# Nanobody replacements against a DprA winged helix domain-containing protein

The target is a DprA winged helix domain-containing protein from Acidobacteriota.

Target sequence: MTPEPTPRNEETLRRVQGEFLEMPGLRLTEPQARRLWGLDHDVCEALLQTLVDANFLFRTRDGAFMRVEQTPLRAGLRARTEKIAAA

Starting nanobody, numbered sequentially along the chain: QVQLQESGGGLVQAGGSLRLSCAASGSLSSFQMMGWYRQAPGKQRELVAVIAGRRTNYADSVKGRFTISRDNAKNTVYLQMDSLRPEDTAVYYCNAVSRRSPSEEYWGQGTQVTVSS

Backbone model:
């Protein structure tokens, strides 16, 4: 369950999103992200999950988070995944 | 193999300053995040400072007194420690997180910092 958004949490979310944009290829596990941004576990996990839900980040097999690349192939794959889940 | 070598530790009186260095065996561009940790006798290793790109973060106990920085040309990360206190006494370790594989974290051997009253 994500905490209710507050002005501070929204500001932190924008900062985190912006730092992924500024550092192409950045991949951080949740503990590494907590270290970098000075966030509590629940806050950090909620922010990362929000960005995953928005299709901005995805989870790697080794448990890291990294930016979803926007390409025609990536867009088509997302659409197929949504179709499978709805079926 | 990645190697990290800390230097600059020593004995200093309270209120003094030290600058720790962490020299990497290769380019700092192979790491997405680097940092400093410390461990006092009988305590768990704790984060002191971390740097990734332009972003830094510090433990509350050192904010305003310690500064992490890096010199990409020298493949070196620094920890400037000012206004030192006896409770800063610990072995200080350099840490680096691989860009290609974040499950790969590297550690130096540590450098002793002792702050006397």
């Amino acid at each position: 369950m994500t905490p209710e958004p507050t002005p501070r949490n929204e500001e932190t979310l924008r900062r985190v999103q912006g730092e992924f944009l500024e550092m192409p290829g950045l991949r951080l596990t949740e503990p590494q992200a907590r270290r970098l941004w000075g966030l509590d576990h629940d806050v950090c996990e909620a922010l990362l999950q929000t960005l995953v839900d928005a299709n901005f980040l995805f989870r790697t097999r080794d448990g890291a988070f990294m930016r979803v690349e926007q390409t025609p192939l990536r867009a088509g794959l997302r659409a197929r995944t949504e179709k499978i889940a709805a079926a | 193999q990645v190697q990290l070598q800390e230097s600059g530790g020593g004995l200093v009186q309270a209120g003094g300053s030290l600058r720790l260095s962490c020299a990497a065996s290769g380019s700092l561009s192979s790491f997405q995040m680097m940092g400093w940790y410390r461990q006092a006798p009988g305590k768990q290793r704790e984060l002191v400072a971390v740097i990734a790109g332009r972003r830094t973060n510090y433990a509350d106990s050192v904010k305003g007194r310690f500064t992490i920085s890096r010199d990409n040309a020298k493949n070196t990360v620094y920890l400037q420690m000012d206004s030192l206190r006896p409770e800063d006494t610990a072995v200080y370790y350099c840490n680096a997180v691989s860009r290609r594989s974040p499950s790969e974290e590297y550690w130096g051997q540590g450098t002793q910092v002792t702050v006397s009253s």

All structures and binding outcomes here are predictions, with no experimental measurement behind them.

## Trial 1: Q32N and N57R

Together, Q32N in CDR1 and N57R in CDR2 are predicted to impair binding. In the starting design, binder Q32 lies against target L26 and R27 and hydrogen-bonds to the R27 backbone. Binder N57 touches target L36 and bonds to the R35 backbone. A shorter amide or a long cation could spoil these bonds, but the variant cannot be placed reliably enough to tell.

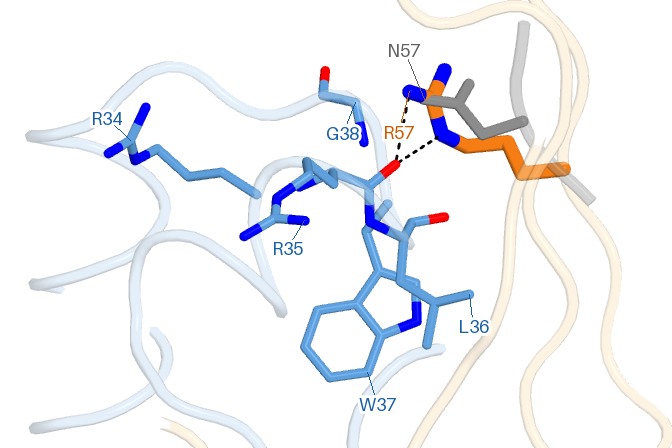
N57R beside target R35, L36 and W37, with the old side chain gray, the new one orange and target residues blue. Dashes in these pictures mark polar contacts in a single prediction; a bond that most other predictions lack is treated as absent in the text.

## Trial 2: S103F and E105D

The CDR3 pair S103F and E105D is expected to hurt badly. Binder S103 only grazes target D62, whereas E105 hydrogen-bonds to target Q32 and forms a salt bridge with R35. Aspartate keeps the charge but may lack the reach. With the new pose uncertain, the phenylalanine could also be responsible.

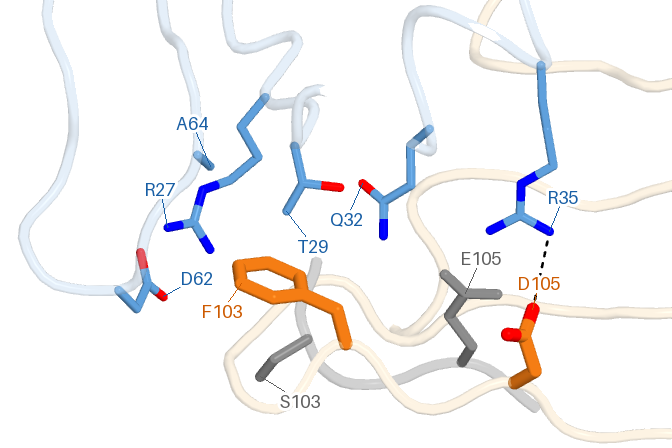
S103F and E105D near target T29, Q32, R35 and D62.

## Trial 3: R54L and R55N

With R54L and R55N in CDR2, predicted binding falls sharply. Binder R54 pairs with target E22, and R55 lies along target E19, L36 and W37, despite the like charge of R15 nearby. Removing two cations from an acidic patch is a plausible cause, though no dependable pose emerges. The starting design remains the current lead.

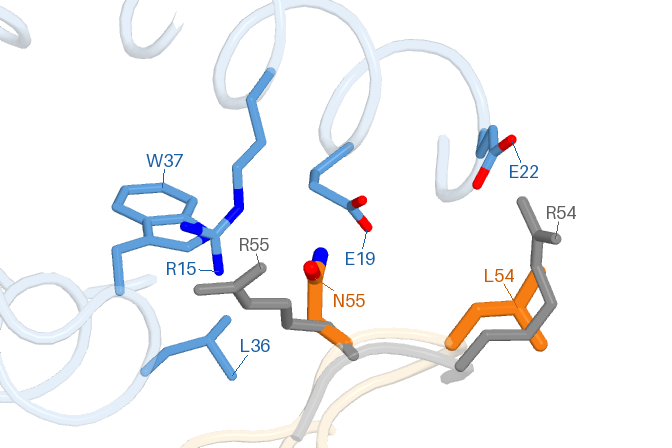
R54L and R55N with target R15, E19, E22, L36 and W37.

## Trial 4: P102W

P102W, in CDR3, is expected to hurt. The proline rests on target R27 and makes a backbone hydrogen bond to target Q32. Tryptophan touches R27 and D62 but loses that bond, so in this setting the larger ring may not repay the lost polar contact.

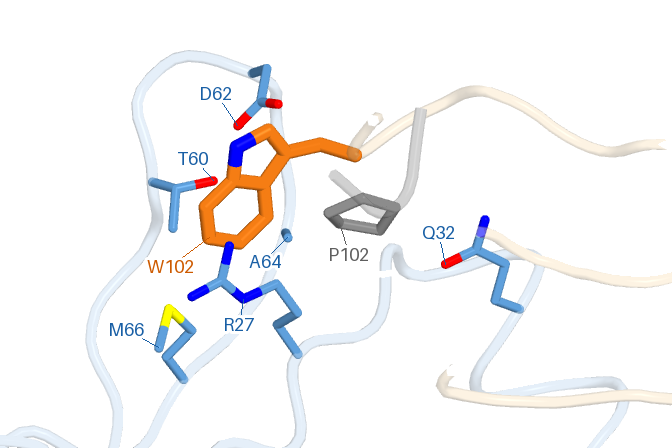
P102W among target R27, Q32, D62 and A64.

## Trial 5: A52M and R54I

Combining A52M and R54I in CDR2 impairs predicted binding. Where alanine touches only target L36, methionine also reaches the hydrophobic M23, L26 and L28. However, isoleucine gives up the salt bridge to target E22 and finds no lasting partner, and binder R55 leaves target W37. These losses may outweigh the added packing.

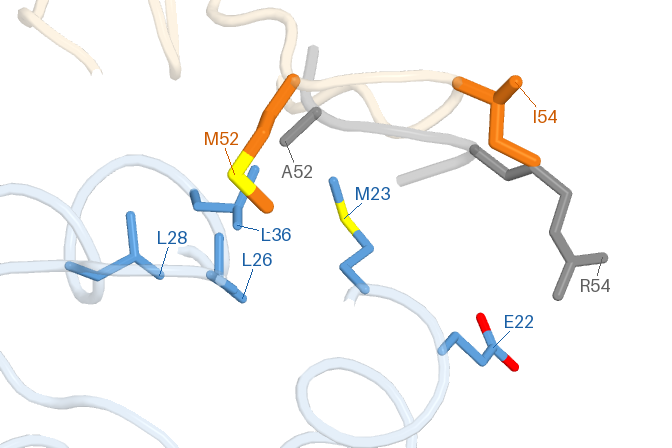
A52M and R54I with target E22, M23, L26, L28 and L36.

## Trial 6: N57K and E105I

N57K and E105I are predicted to impair binding severely. Both original binder residues engage target R35, N57 through its backbone and E105 through its charge. Isoleucine cannot form a salt bridge, and lysine adds a cation near that arginine. This is chemical inference only, since the variant's placement is unreliable.

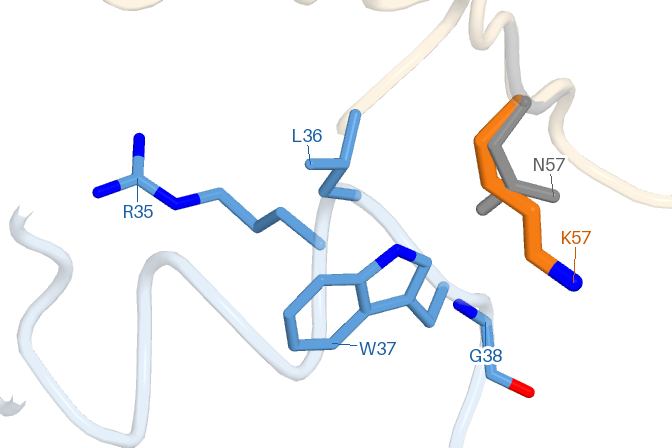
N57K, with the variant laid onto the earlier design's pose, beside target R35, L36 and W37.

## Trial 7: P102D and S103H

For P102D with S103H, the prediction is weaker binding. Histidine meets target D62 more fully than serine does, but aspartate only brushes target R27 and lacks the proline's backbone bond to target Q32. As in trial 4, losing that bond accompanies a poorer result.

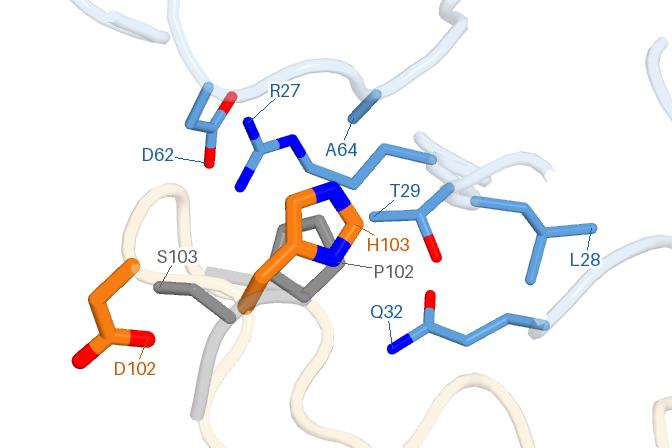
P102D and S103H, with the old binder laid onto the new pose, near target R27, Q32 and D62.

## Trial 8: F31Y and V97P

F31Y in CDR1 and V97P in CDR3 are expected to help. The phenylalanine has no persistent contact, whereas tyrosine settles against target M23 and P24, a nonpolar surface suited to a ring. Proline makes less contact with target Q32 than valine does.

The surrounding interface shifts too. Binder M33 reaches target L28, the R99 backbone bonds to target R27, and S101 bonds to target D62, while binder Q32 releases target L26 and R27. Either replacement could drive this rearrangement. Both are carried forward in what becomes the current lead.

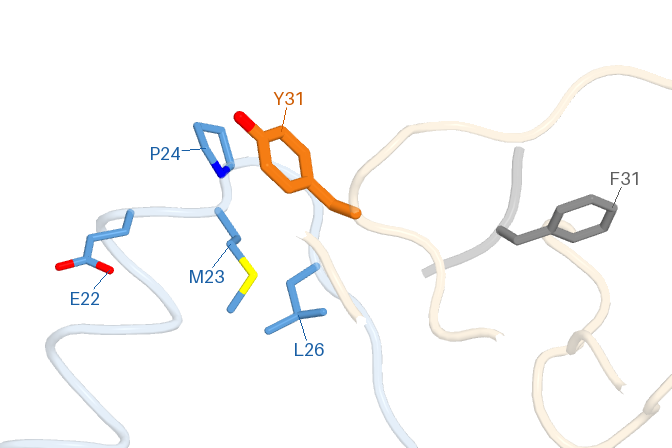
F31Y, with the old binder laid onto the new pose, beside target M23, P24 and L26.

## Trial 9: S103W

S103W leaves predicted binding about the same. Serine skims target T29 and D62, while tryptophan covers T29 and P31 and bonds to the D62 backbone. Binder R55 gains a bond to the target L36 backbone, but binder S101 loses its bond to D62. Gains and losses may cancel, and serine stays.

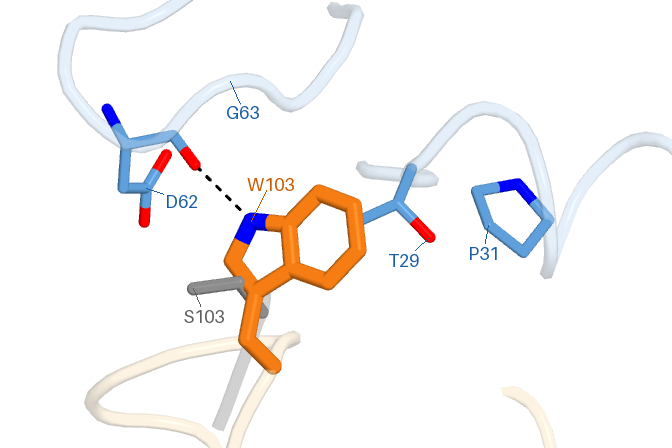
S103W beside target T29, P31 and D62.

## Trial 10: R55F

Making R55F is predicted to impair binding. In the current lead, binder R55 lies against target E19, L36 and W37 and forms a salt bridge with E19. Phenylalanine contacts E19, E22 and M23 instead. It leaves the L36 and W37 surface and offers the glutamates no countercharge, which probably explains the cost.

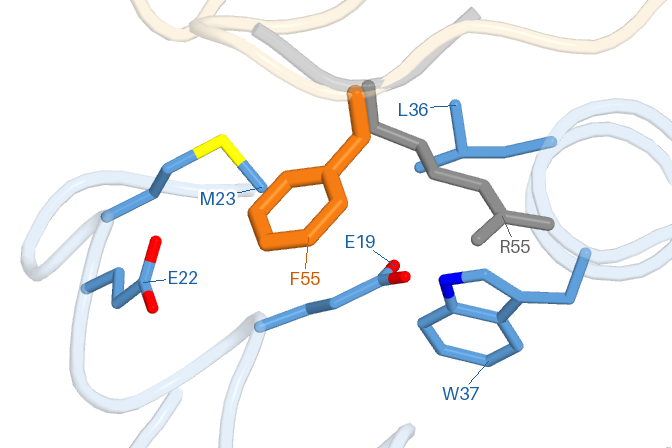
R55F among target E19, E22, M23, L36 and W37.

## Trial 11: R55N

On its own, R55N is expected to hurt. Asparagine still touches target E19 and L36 but loses W37 and the salt bridge, and binder S101 no longer bonds to target D62. Polarity alone seems insufficient at a site that suits arginine's length and charge.

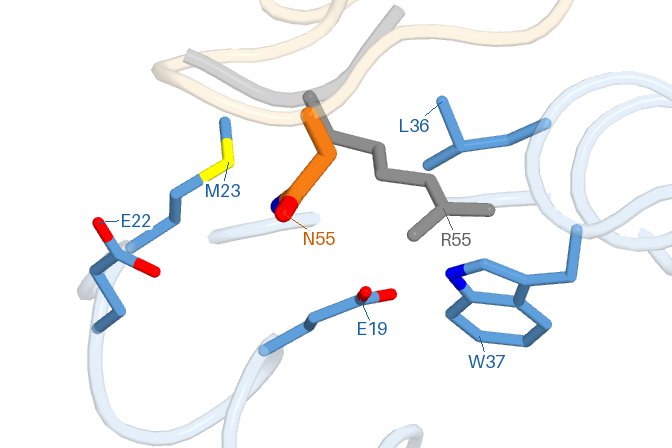
R55N with target E19, L36 and W37.

## Trial 12: P102W

P102W, now alongside binder Y31 and P97, is predicted to improve binding. Tryptophan keeps the proline's packing on target R27 and A64 and its backbone bond to target Q32. It adds contact with target T29 and hydrogen bonds to the R27 backbone, to D62 and again to Q32. Binder Y31 extends to target L26, although binder R99 and S101 lose their bonds.

The same replacement loses the Q32 bond in trial 4, so the changes from trial 8 apparently let the ring fit without that sacrifice. W102 joins the current lead.

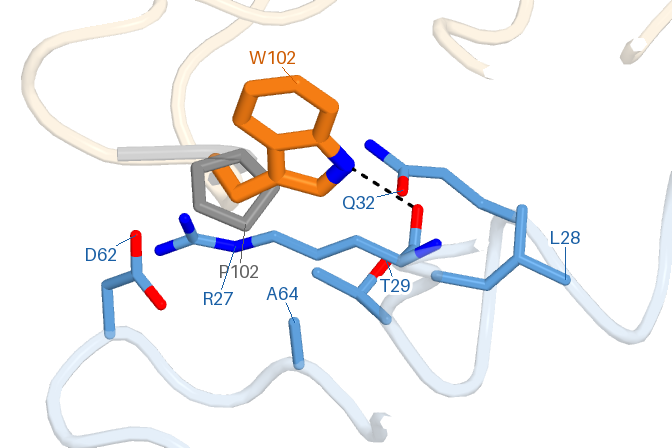
P102W among target R27, T29, Q32, D62 and A64.

## Trial 13: M34L and S101D

M34L in CDR1 and S101D in CDR3 bring a large predicted loss. Neither residue at binder position 34 holds a target contact. Aspartate puts a negative charge near target D62, which serine only grazes, and binder Y31 comes off target M23, P24 and L26. Repulsion or an indirect shift of CDR1 could be at work, and this trial cannot separate them.

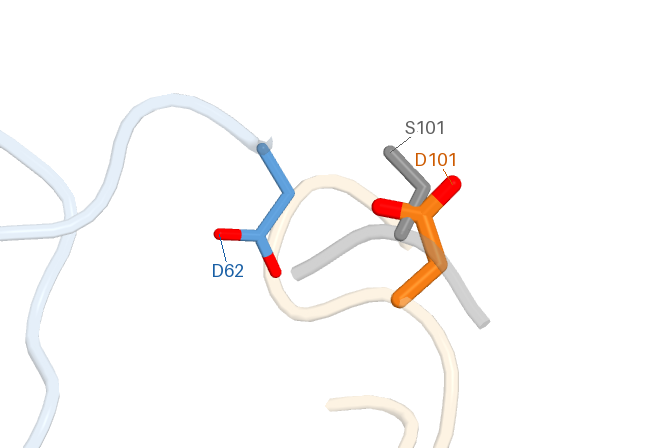
S101D beside target D62.

## Trial 14: R55Y and W102P

Pairing R55Y with W102P is expected to hurt greatly. Tyrosine hydrogen-bonds to target E22 but gives up L36, W37 and the E19 salt bridge. Proline keeps the backbone bond to target Q32 and loses the tryptophan's other bonds. Binder Y31 and M33 also shed packing, and new contacts from binder T56 and P97 apparently do not compensate. Trials 10 to 12 suggest that both replacements contribute.

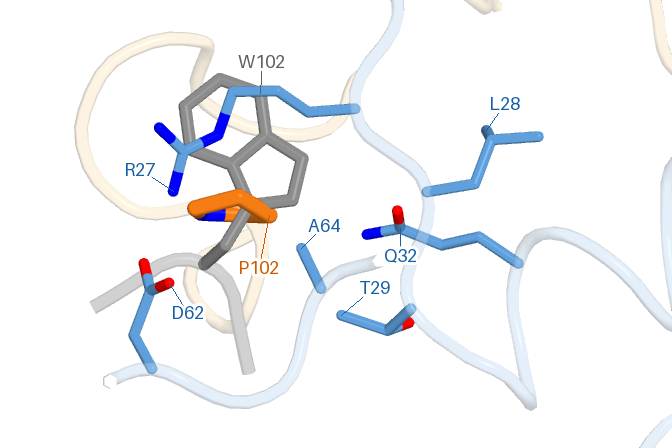
W102P with target R27, T29, Q32, D62 and A64.

## Trial 15: R100S

R100S, in CDR3, makes no appreciable difference to predicted binding. Both side chains sit at the fringe of target D62, so the arginine seems to contribute little in this pose. The current lead is unchanged.

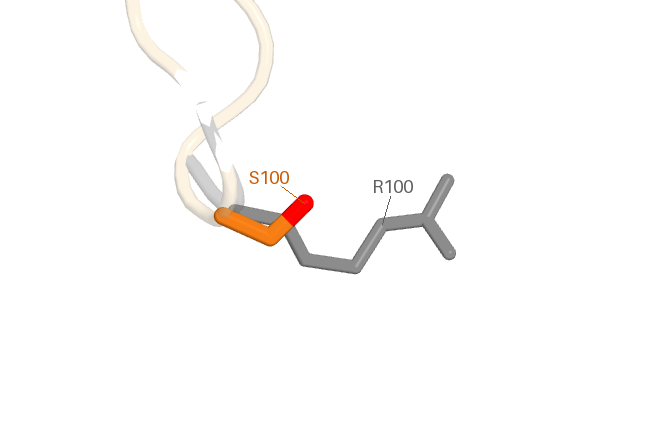
R100S, with no target residue close enough to be drawn.

## Trial 16: Q32M and S101D

Q32M with S101D is expected to help. Neither glutamine nor methionine at binder position 32 keeps a target contact, and D101 again brings a like charge near target D62. The contacts do not explain the gain. They do suggest that this charge alone is unlikely to account for the loss in trial 13, where Y31 also detaches. Both replacements enter the current lead.

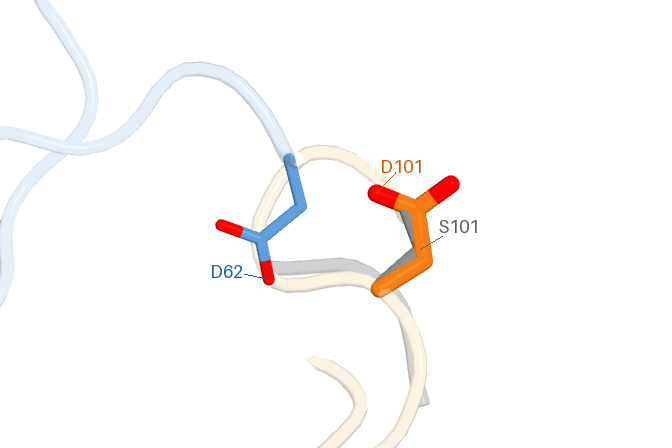
S101D next to target D62.

## Trial 17: S103P

S103P is predicted to impair binding markedly. Like serine, proline only skims target T29 and D62. Elsewhere, binder Y31 loses target P24, and target L28 trades binder M33 for W102, while binder D101 moves away from D62. Since tryptophan is tolerated here in trial 9, proline's constraint on the backbone is a likelier cause than size.

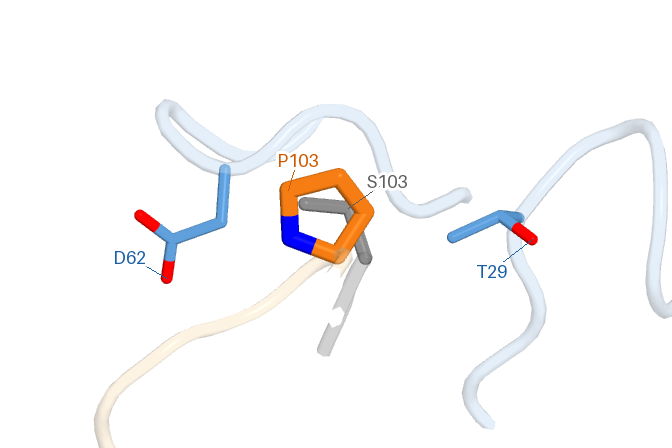
S103P near target T29 and D62.

## Trial 18: R55F

In this background, R55F is again expected to hurt. Phenylalanine exchanges target L36 and W37 for E22 and M23 while staying on E19. Neither removing a like charge near target R15 nor restoring binder R54's salt bridge to E22 makes up the difference. Arginine shows no E19 salt bridge in the current lead, which suggests that its packing matters in its own right.

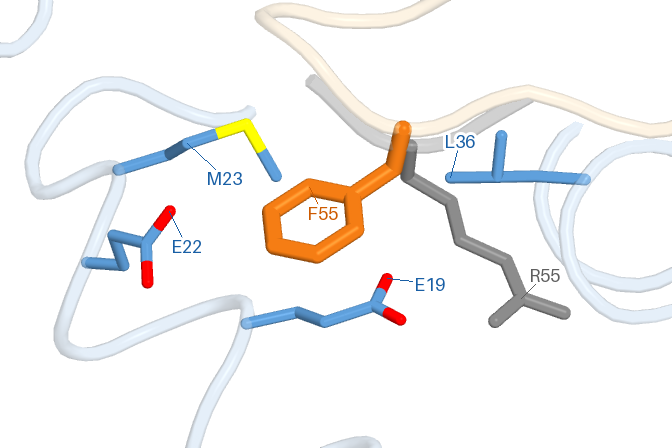
R55F, with the old binder laid onto the new pose, near target E19, E22, M23 and L36.

## What the target wants from a binder

The best design is that of trial 16, carrying F31Y, Q32M, V97P, S101D and P102W. It is predicted to bind far better than the start, with a confidently modelled interface.

Final sequence: QVQLQESGGGLVQAGGSLRLSCAASGSLSSYMMMGWYRQAPGKQRELVAVIAGRRTNYADSVKGRFTISRDNAKNTVYLQMDSLRPEDTAVYYCNAPSRRDWSEEYWGQGTQVTVSS

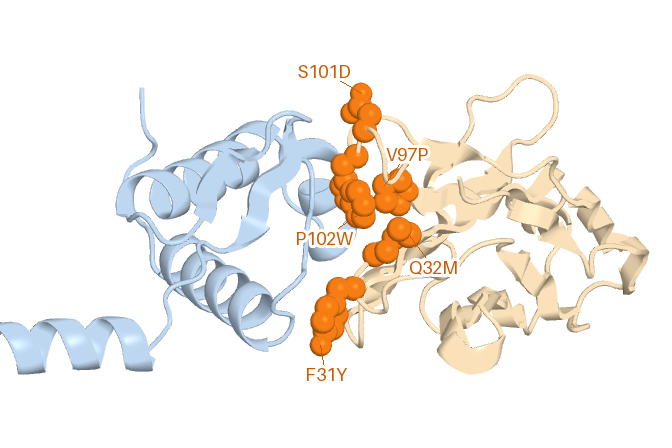
The whole final complex, with the target pale blue, the binder pale orange and the side chains that differ from the start as orange spheres.

The predictions favor a binder that covers both the target's M23 to T29 loop and the helix bearing Q32, R35, L36 and W37. On the loop, they favor tyrosine at binder position 31 against M23 through L26. They also favor tryptophan at 102, packing on target R27 and A64 while keeping the backbone bond to target Q32, a fit seen only after F31Y and V97P.

On the helix, the modelled interface uses nonpolar binder M33, L47, V50 and A52. Binder Y37, N57 and E105 supply polar partners for target R35, though none is tested alone. Position 55 favors arginine, long enough to span target E19, L36 and W37.

Binder position 100 tolerates serine and 103 tolerates tryptophan, neither with a predicted gain. The predictions argue against aromatic or short side chains at 55, proline at 103, and combinations that disturb the partners of target R35 or pull binder Y31 off its loop.